Engineer: The target is an IDEAL domain-containing protein from Bacillaceae: MMINLYAQWCVNHEIDAVKLYKQAYPSQQDNELLVSIIDDTEKNSLQVNTDTLLQVLQLFGNDDLAFEVSQAALKQK

The starting binder is a nanobody, numbered sequentially: QVQLVEYGGGSVQAGGYLRLSCVASGSISSFDVMGWYRQAPGKERELVASITSSGLTRYADSVKGRFTISRDNAKNTVYLQMNSLKPEDTAVYYCAAAEEGDPLDYYWGQGTQVTVSS

Backbone model:
């Protein structure tokens, strides 16, 4: 499932998945499924390549989230 | 340690064209994603375009249809073709790259100035 892969990537890279999701879809209500998946996600229990995540997001038509992932992946702290 | 250096900035009239290059001191095949940010005076840096190791591209809404990102792994170079330039494209343009790591390893160039006159 795409959202599980997205959550794993965020947890692995210490990125706030809920905040990033809200940036991509600001008019949507809180995503309770995403919150529950994050709660069940252990850091690095699965390695998620950024390119692979972006390909999956594009496959499922999640272009706005893919843009936010790309931005987060390149943003210098 | 990989270094990124931007080339191709300059001054151009509105409607004009520029091509930016980002040359890496090492292989770019190890970068999961590379891209271009820009920072206009008084504004935060924003992602302009990105390209992944498999060639998947993404663009900010403000540049779609006008800018094209591409890469040449043999030359360790990423390009940004900027067409139909507007005064609001005036900014310092930074090349950035991320390598797989825990967390991701980030690399940034020093930036190149692009100035678009009306």
């Amino acid at each position: 499932m795409m959202i599980n892969l997205y959550a794993q990537w965020c947890v692995n890279h210490e990125i706030d998945a809920v905040k990033l999701y809200k940036q991509a879809y600001p008019s949507q209500q809180d995503n309770e499924l995403l919150v529950s998946i994050i709660d069940d996600t252990e850091k690095n229990s699965l390695q998620v390549n950024t390119d692979t995540l972006l390909q999956v997001l594009q496959l499922f038509g999640n272009d706005d989230l893919a843009f936010e992932v790309s931005q987060a992946a390149l943003k210098q702290k | 340690q990989v270094q990124l250096v931007e080339y191709g900035g300059g001054s151009v009239q509105a409607g004009g064209y520029l091509r930016l290059s980002c040359v890496a001191s090492g292989s770019i095949s190890s970068f999961d994603v590379m891209g271009w940010y820009r920072q206009a005076p008084g504004k935060e840096r924003e992602l302009v375009a990105s390209i992944t190791s498999s060639g998947l591209t993404r663009y900010a809404d403000s540049v779609k249809g006008r800018f094209t990102i591409s890469r040449d792994n043999a030359k360790n170079t990423v390009y940004l073709q900027m067409n139909s330039l507007k005064p609001e494209d005036t900014a310092v343009y930074y090349c950035a790259a991320a390598e797989e790591g825990d967390p991701l390893d980030y690399y940034w160039g020093q930036g190149t100035q692009v100035t678009v006159s009306s």

Analyst: All structures and binding outcomes here are computed predictions, not assay results.

Engineer: Binder S53 hydrogen-bonds to target D51, and Y59 grazes target F67. What would you anticipate from S53→A with Y59→H?

Analyst: Essentially no change in predicted binding, so the start remains the working design. A53 only brushes D51, and H59 stays marginal. The serine's hydrogen bond seems dispensable.

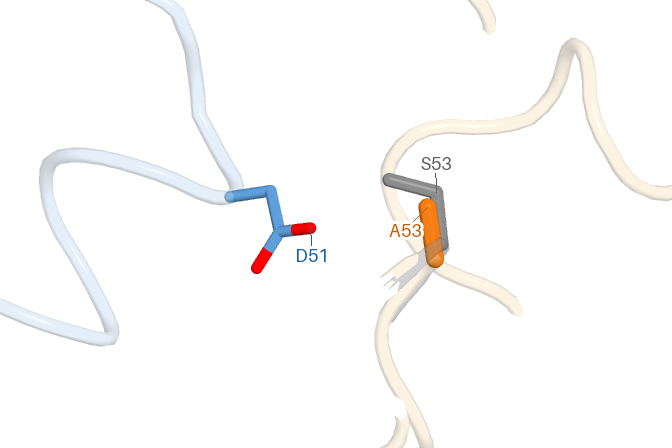
S53→A beside target D51, with the old side chain gray, the new one orange and target residues blue. In every panel, a dashed line is a polar contact in that particular model; the text follows the consensus of the predictions, so the two can differ.

Engineer: Binder D32 hydrogen-bonds to target N49 and the T50 backbone, while D102 salt-bridges target K43 and bonds to N44. Does D32→W with D102→R weaken or strengthen the association?

Analyst: It is predicted to weaken it, and no reliable pose emerges. Tryptophan may crowd a polar site, or arginine may repel K43, but the two effects cannot be separated.

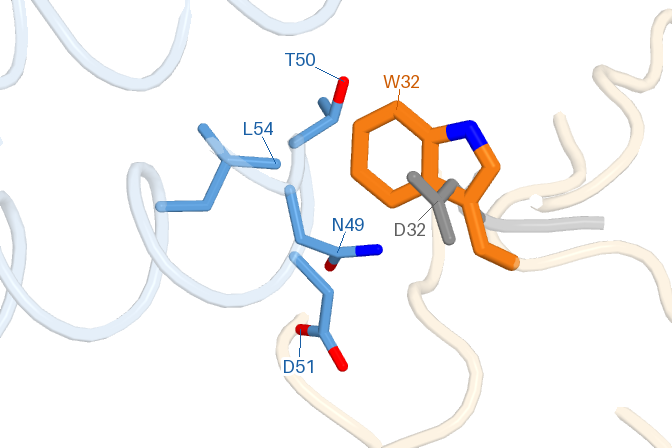
D32→W laid onto the earlier pose, near target N49, T50, D51 and L54.

Engineer: Binder T52 touches and hydrogen-bonds to target D51. Is T52→N worth synthesizing for tighter binding, together with D102→N at the contact with target K43?

Analyst: No, it is expected to bind worse. Its placement is uncertain, so contacts cannot explain why. Asparagine's longer reach may fit poorly beside D51, though the charge at binder 102 also disappears.

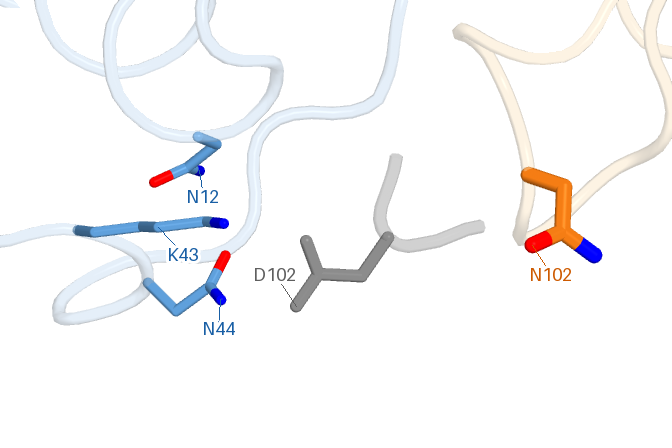
D102→N laid onto the earlier pose, near target N12, K43 and N44.

Engineer: Binder L104 rests on target H13 and A73, and Y59 skims target F67. Does Y59→E with L104→N make a weaker or stronger partner?

Analyst: Apparently neither, by prediction. E59 stays peripheral, and N104 just reaches target K77. Binder D102 also loses target K43 and N44, suggesting that neither those links nor the leucine is essential.

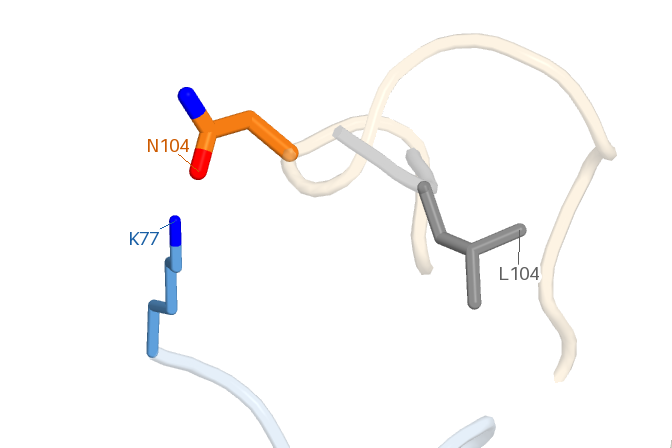
L104→N near target K77, with the old binder laid onto the new pose.

Engineer: Binder R58 salt-bridges target D63, hydrogen-bonds to Q58 and touches A66, while binder S53 bonds to target D51. After S53→G and R58→F, does the binder attach better?

Analyst: Yes, it is predicted to, and this becomes the working design. G53 bonds to D51 through its backbone, and F58 lies against target A66 and F67. An aromatic ring may suit that hydrophobic helix surface better than a flexible, charged chain, although glycine could share the credit.

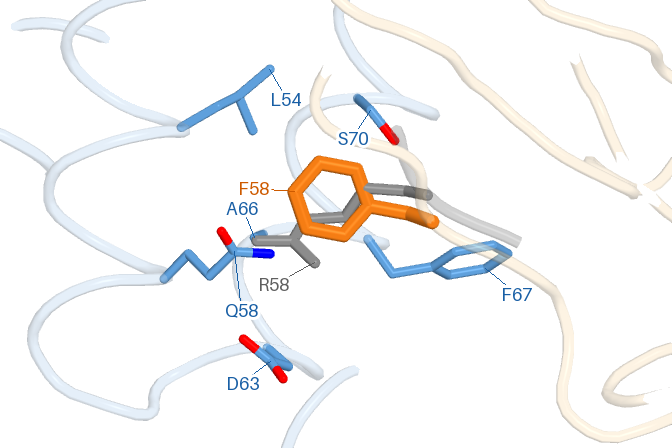
R58→F among target L54, Q58, D63, A66, F67 and S70.

Engineer: Binder S50 hydrogen-bonds to target S70, and L104 still meets target H13 and A73. Comment on whether S50→R with L104→A favours binding.

Analyst: It strongly disfavours predicted binding, leaving no dependable pose. Since an earlier variant tolerates losing the leucine, I suspect the arginine, which is probably too large for serine's place against the helix.

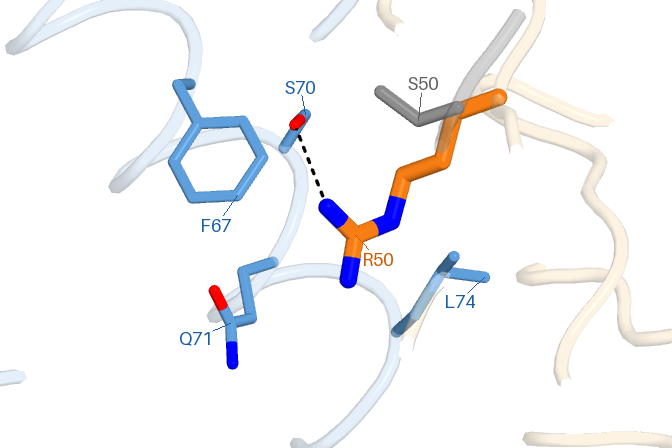
S50→R near target F67, S70, Q71 and L74.

Engineer: With binder Y59 at the edge of target F67, and L104 on target H13 and A73, what would you expect from Y59→I plus L104→Y?

Analyst: Much the same computed binding, so neither is kept. I59 hardly reaches F67. Y104 retains leucine's partners and adds a hydrogen bond to target T50, perhaps offset by contacts lost elsewhere with target D51 and L74.

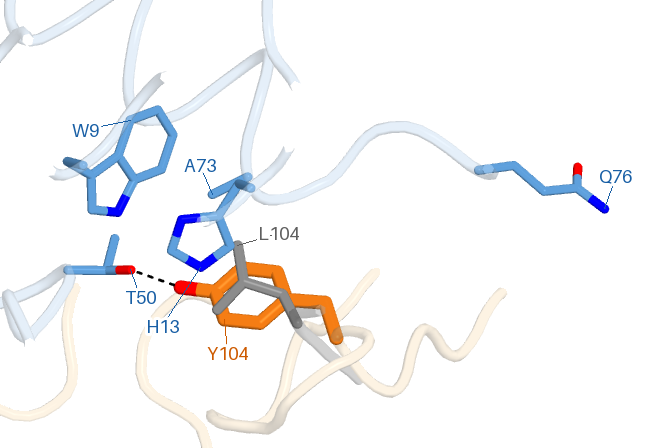
L104→Y near target W9, H13, T50, A73 and Q76.

Engineer: Binder E100 hydrogen-bonds to the target T50 backbone, and D102 now bonds only to target N44. Does E100→D with D102→G weaken or strengthen the association?

Analyst: It strengthens the modelled association, and both changes join the working design. D100 nestles against T50, bonding to its side chain as well as its backbone. G102 only brushes target H13 and Q47. The shorter acid seems better placed, and glycine may help the loop settle.

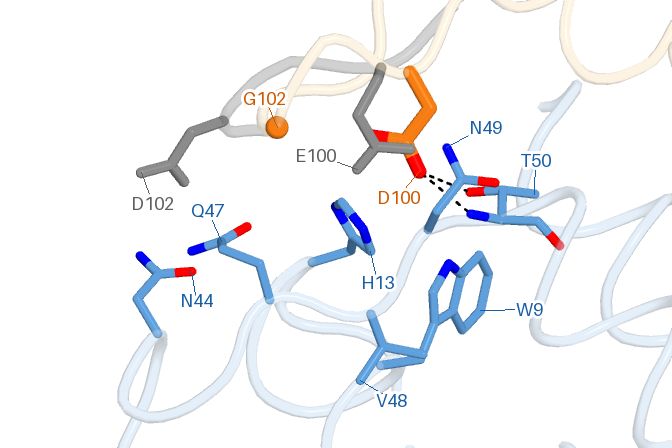
E100→D and D102→G near target H13, N44, Q47 and T50.

Engineer: Binder T52 now leans on target L54, and Y106 on target Q76. Is T52→S with Y106→Q worth making for tighter binding?

Analyst: Likely so, according to the predictions, and both are carried forward. S52 hydrogen-bonds to target D51. Q106 bonds to the target A73 backbone and lies along L74 and K75, while binder V33 and A98 gain contact with target L54 and L74, respectively. Glutamine's amide may suit exposed backbone near the helix end, but either change could drive the gain.

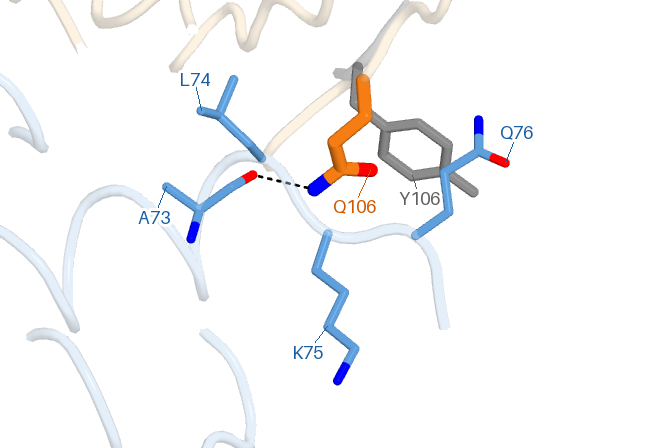
Y106→Q beside target A73, L74, K75 and Q76.

Engineer: Binder G35 scarcely meets target L74, much as Y59 scarcely meets target F67. Is the G35→S, Y59→S variant a weaker or stronger partner?

Analyst: Far weaker, the predictions suggest. Both serines remain marginal contacts, but binder V33 loses target L54 and L74, and binder L47 loses target S70. Position 59 tolerates other residues, so a side chain at 35 may be disturbing the packing around it.

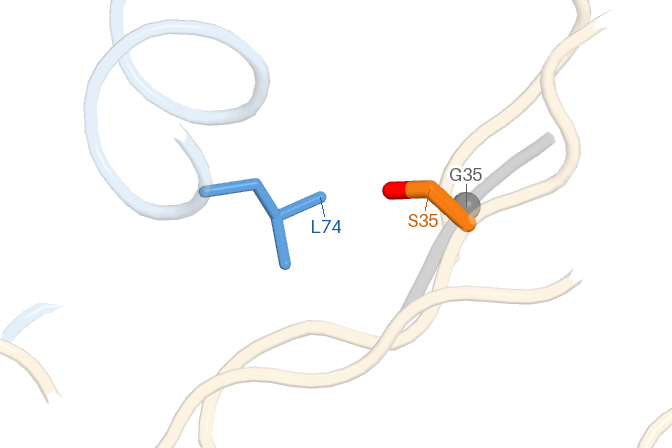
G35→S beside target L74.

Engineer: Binder D100 holds target T50, and Q106 meets target A73, L74 and K75. After the reversions D100→E and Q106→Y, is attachment better?

Analyst: No, predicted attachment is much poorer. E100 keeps its hydrogen bonds to T50 but loses the packing. Y106 lies along target K75, Q76 and K77 without the A73 bond. Both larger residues may fit less closely, though their shares are unknown.

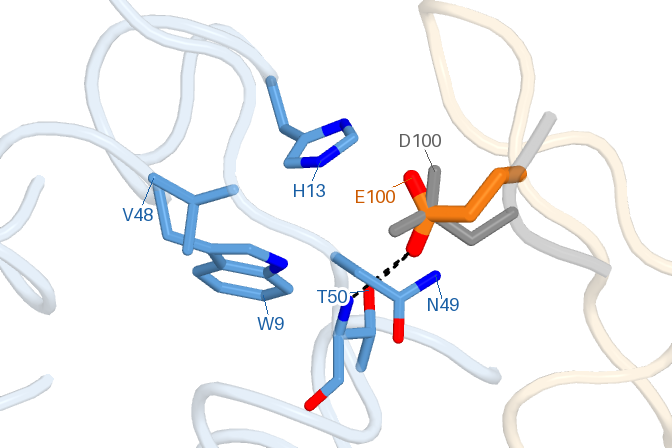
D100→E near target W9, H13, V48, N49 and T50.

Engineer: Binder S50 bonds to target S70, and F58 now touches target L54, Q58, D63, A66 and F67. Does S50→R with F58→Y favour or disfavour binding?

Analyst: It heavily disfavours computed binding, and no trustworthy pose results. Both variants carrying R50 fare this way, which points to crowding there. The tyrosine cannot be judged separately.

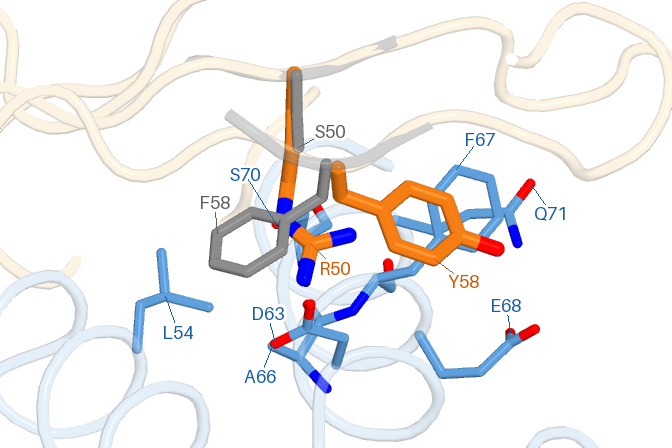
F58→Y and S50→R laid onto the earlier pose, near target L54, D63, A66, F67 and S70.

Engineer: Binder S54 bonds to target D51 through side chain and backbone, and touches Q55. Binder D100 sits against target T50. What do you anticipate from S54→Y with D100→E?

Analyst: A decline in predicted binding. Y54 touches D51 and Q55 but keeps only the backbone bond. E100 bonds to target H13 and T50, again without packing against T50. Losing serine's bond or aspartate's close fit could outweigh the added contacts.

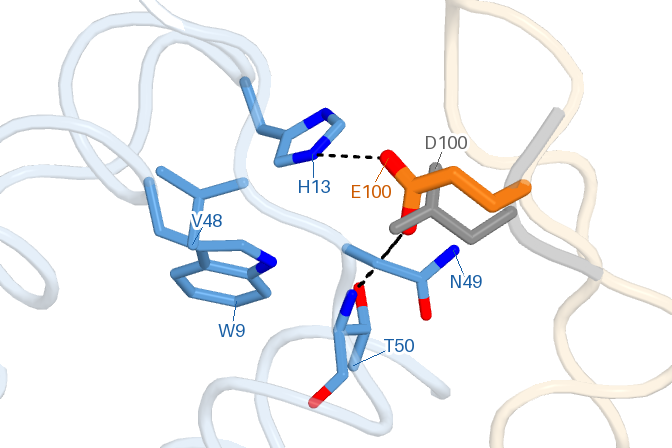
D100→E with target H13, T50 and their neighbours.

Engineer: Binder D32 bonds to target N49 and touches D51, while binder D100 engages target T50. Is D32→S with D100→Q worth synthesizing?

Analyst: No, it is expected to bind far worse. S32 rests on T50, and Q100 moves over to N49. Packing against target D63, S70 and L74 also thins. One or both aspartates may help align the wider interface.

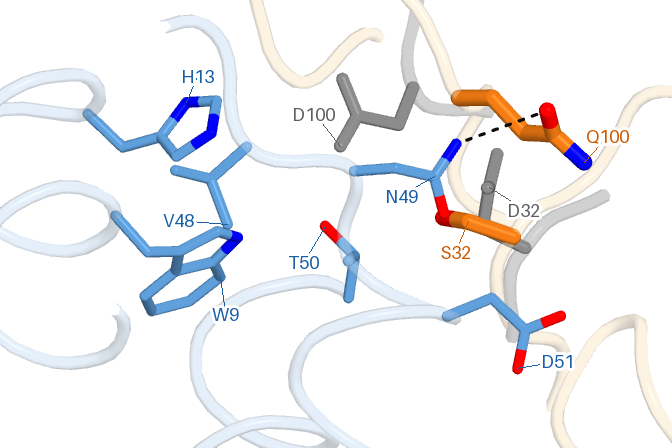
D100→Q and D32→S around target N49, T50 and D51.

Engineer: Binder G35 and Y59 only skim target L74 and F67. Does G35→E with Y59→H give a weaker or stronger partner?

Analyst: Weaker, as modelled. H59 stays marginal, while E35 hydrogen-bonds to target S70 and presses on S70 and L74. Yet binder V33 and L47 lose the same contacts as with S35. Since H59 is tolerated earlier, the likelier cause is glutamate displacing its neighbours.

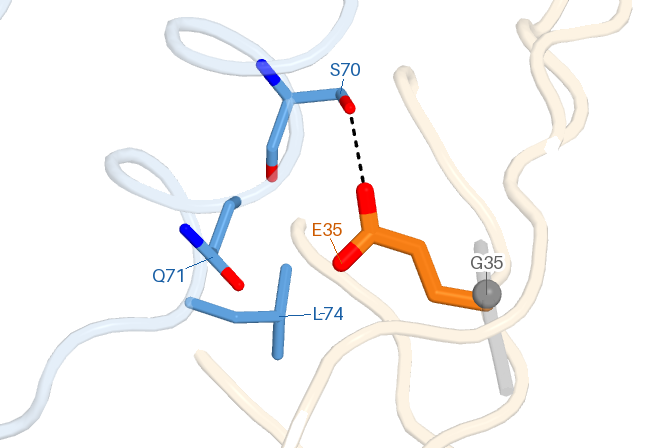
G35→E beside target S70, Q71 and L74.

Engineer: Binder A96 touches target L74, and L104 rests on target H13 and A73. Does the binder attach better after A96→Y and L104→H?

Analyst: No, far less well in the prediction. Y96 merely grazes L74, H104 finds no lasting partner, and contacts with target D51, L54 and S70 are lost elsewhere. Tyrosine may not fit alanine's space, though histidine could contribute.

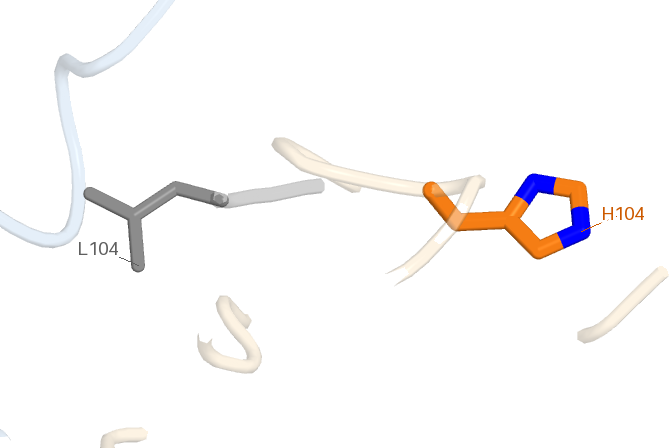
L104→H, with the old binder laid onto the new pose and no target residue close enough to draw.

Engineer: Binder V33 lies against target L54 and L74. Comment on V33→E together with L104→K, which replaces the leucine on target H13 and A73.

Analyst: The pair greatly disfavours predicted binding. E33 keeps valine's partners and bonds to target S70, while K104 has no stable contact. Burying a charge between leucines probably costs more than the hydrogen bond repays, but the lysine may also matter.

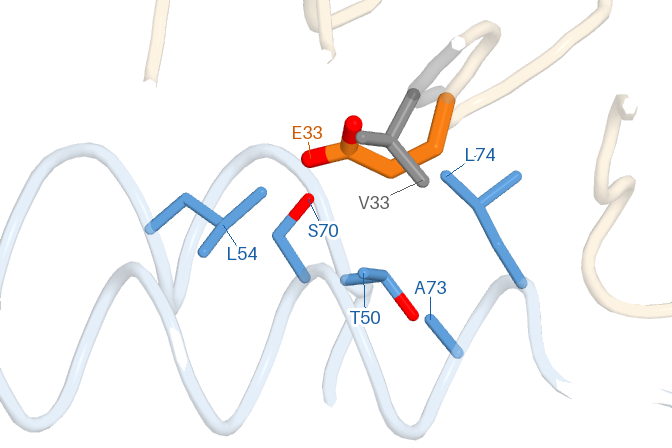
V33→E among target T50, L54, S70, A73 and L74.

Engineer: Which design comes out best overall?

Analyst: The working design carrying T52→S, S53→G, R58→F, E100→D, D102→G and Y106→Q. It is predicted to bind far better than the start, with a confidently modelled interface.

Its sequence is: QVQLVEYGGGSVQAGGYLRLSCVASGSISSFDVMGWYRQAPGKERELVASISGSGLTFYADSVKGRFTISRDNAKNTVYLQMNSLKPEDTAVYYCAAAEDGGPLDQYWGQGTQVTVSS

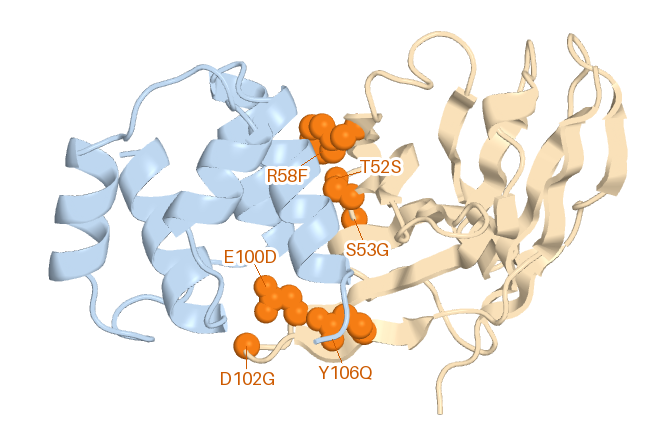
The final complex, with the target pale blue, the binder pale orange and side chains that differ from the start as orange spheres.

Engineer: What does this target want from a binder?

Analyst: The predictions favour close hydrophobic packing on its helices. Binder F58, L47 and A60 gather around target F67, while V33, Y37, A96 and A98 surround target L74. That suggests an aromatic ring at binder 58 and compact nonpolar residues at 33 and 96.

They also favour well-placed polar groups, mostly short ones: aspartates at binder 32 and 100 for target N49 and T50, serines at 52 and 54 for target D51, serine at 50 for target S70, and glutamine at 106 for the target A73 backbone. Binder 59 tolerates varied residues, and the salt bridge from 102 appears dispensable.

Because the changes come in pairs, individual preferences remain inferences. Still, the predictions argue against arginine at binder 50, adding a side chain at 35, charge at 33, bulk at 96 and longer residues at 100. A new hydrogen bond seems a poor trade when it disrupts the packing around it.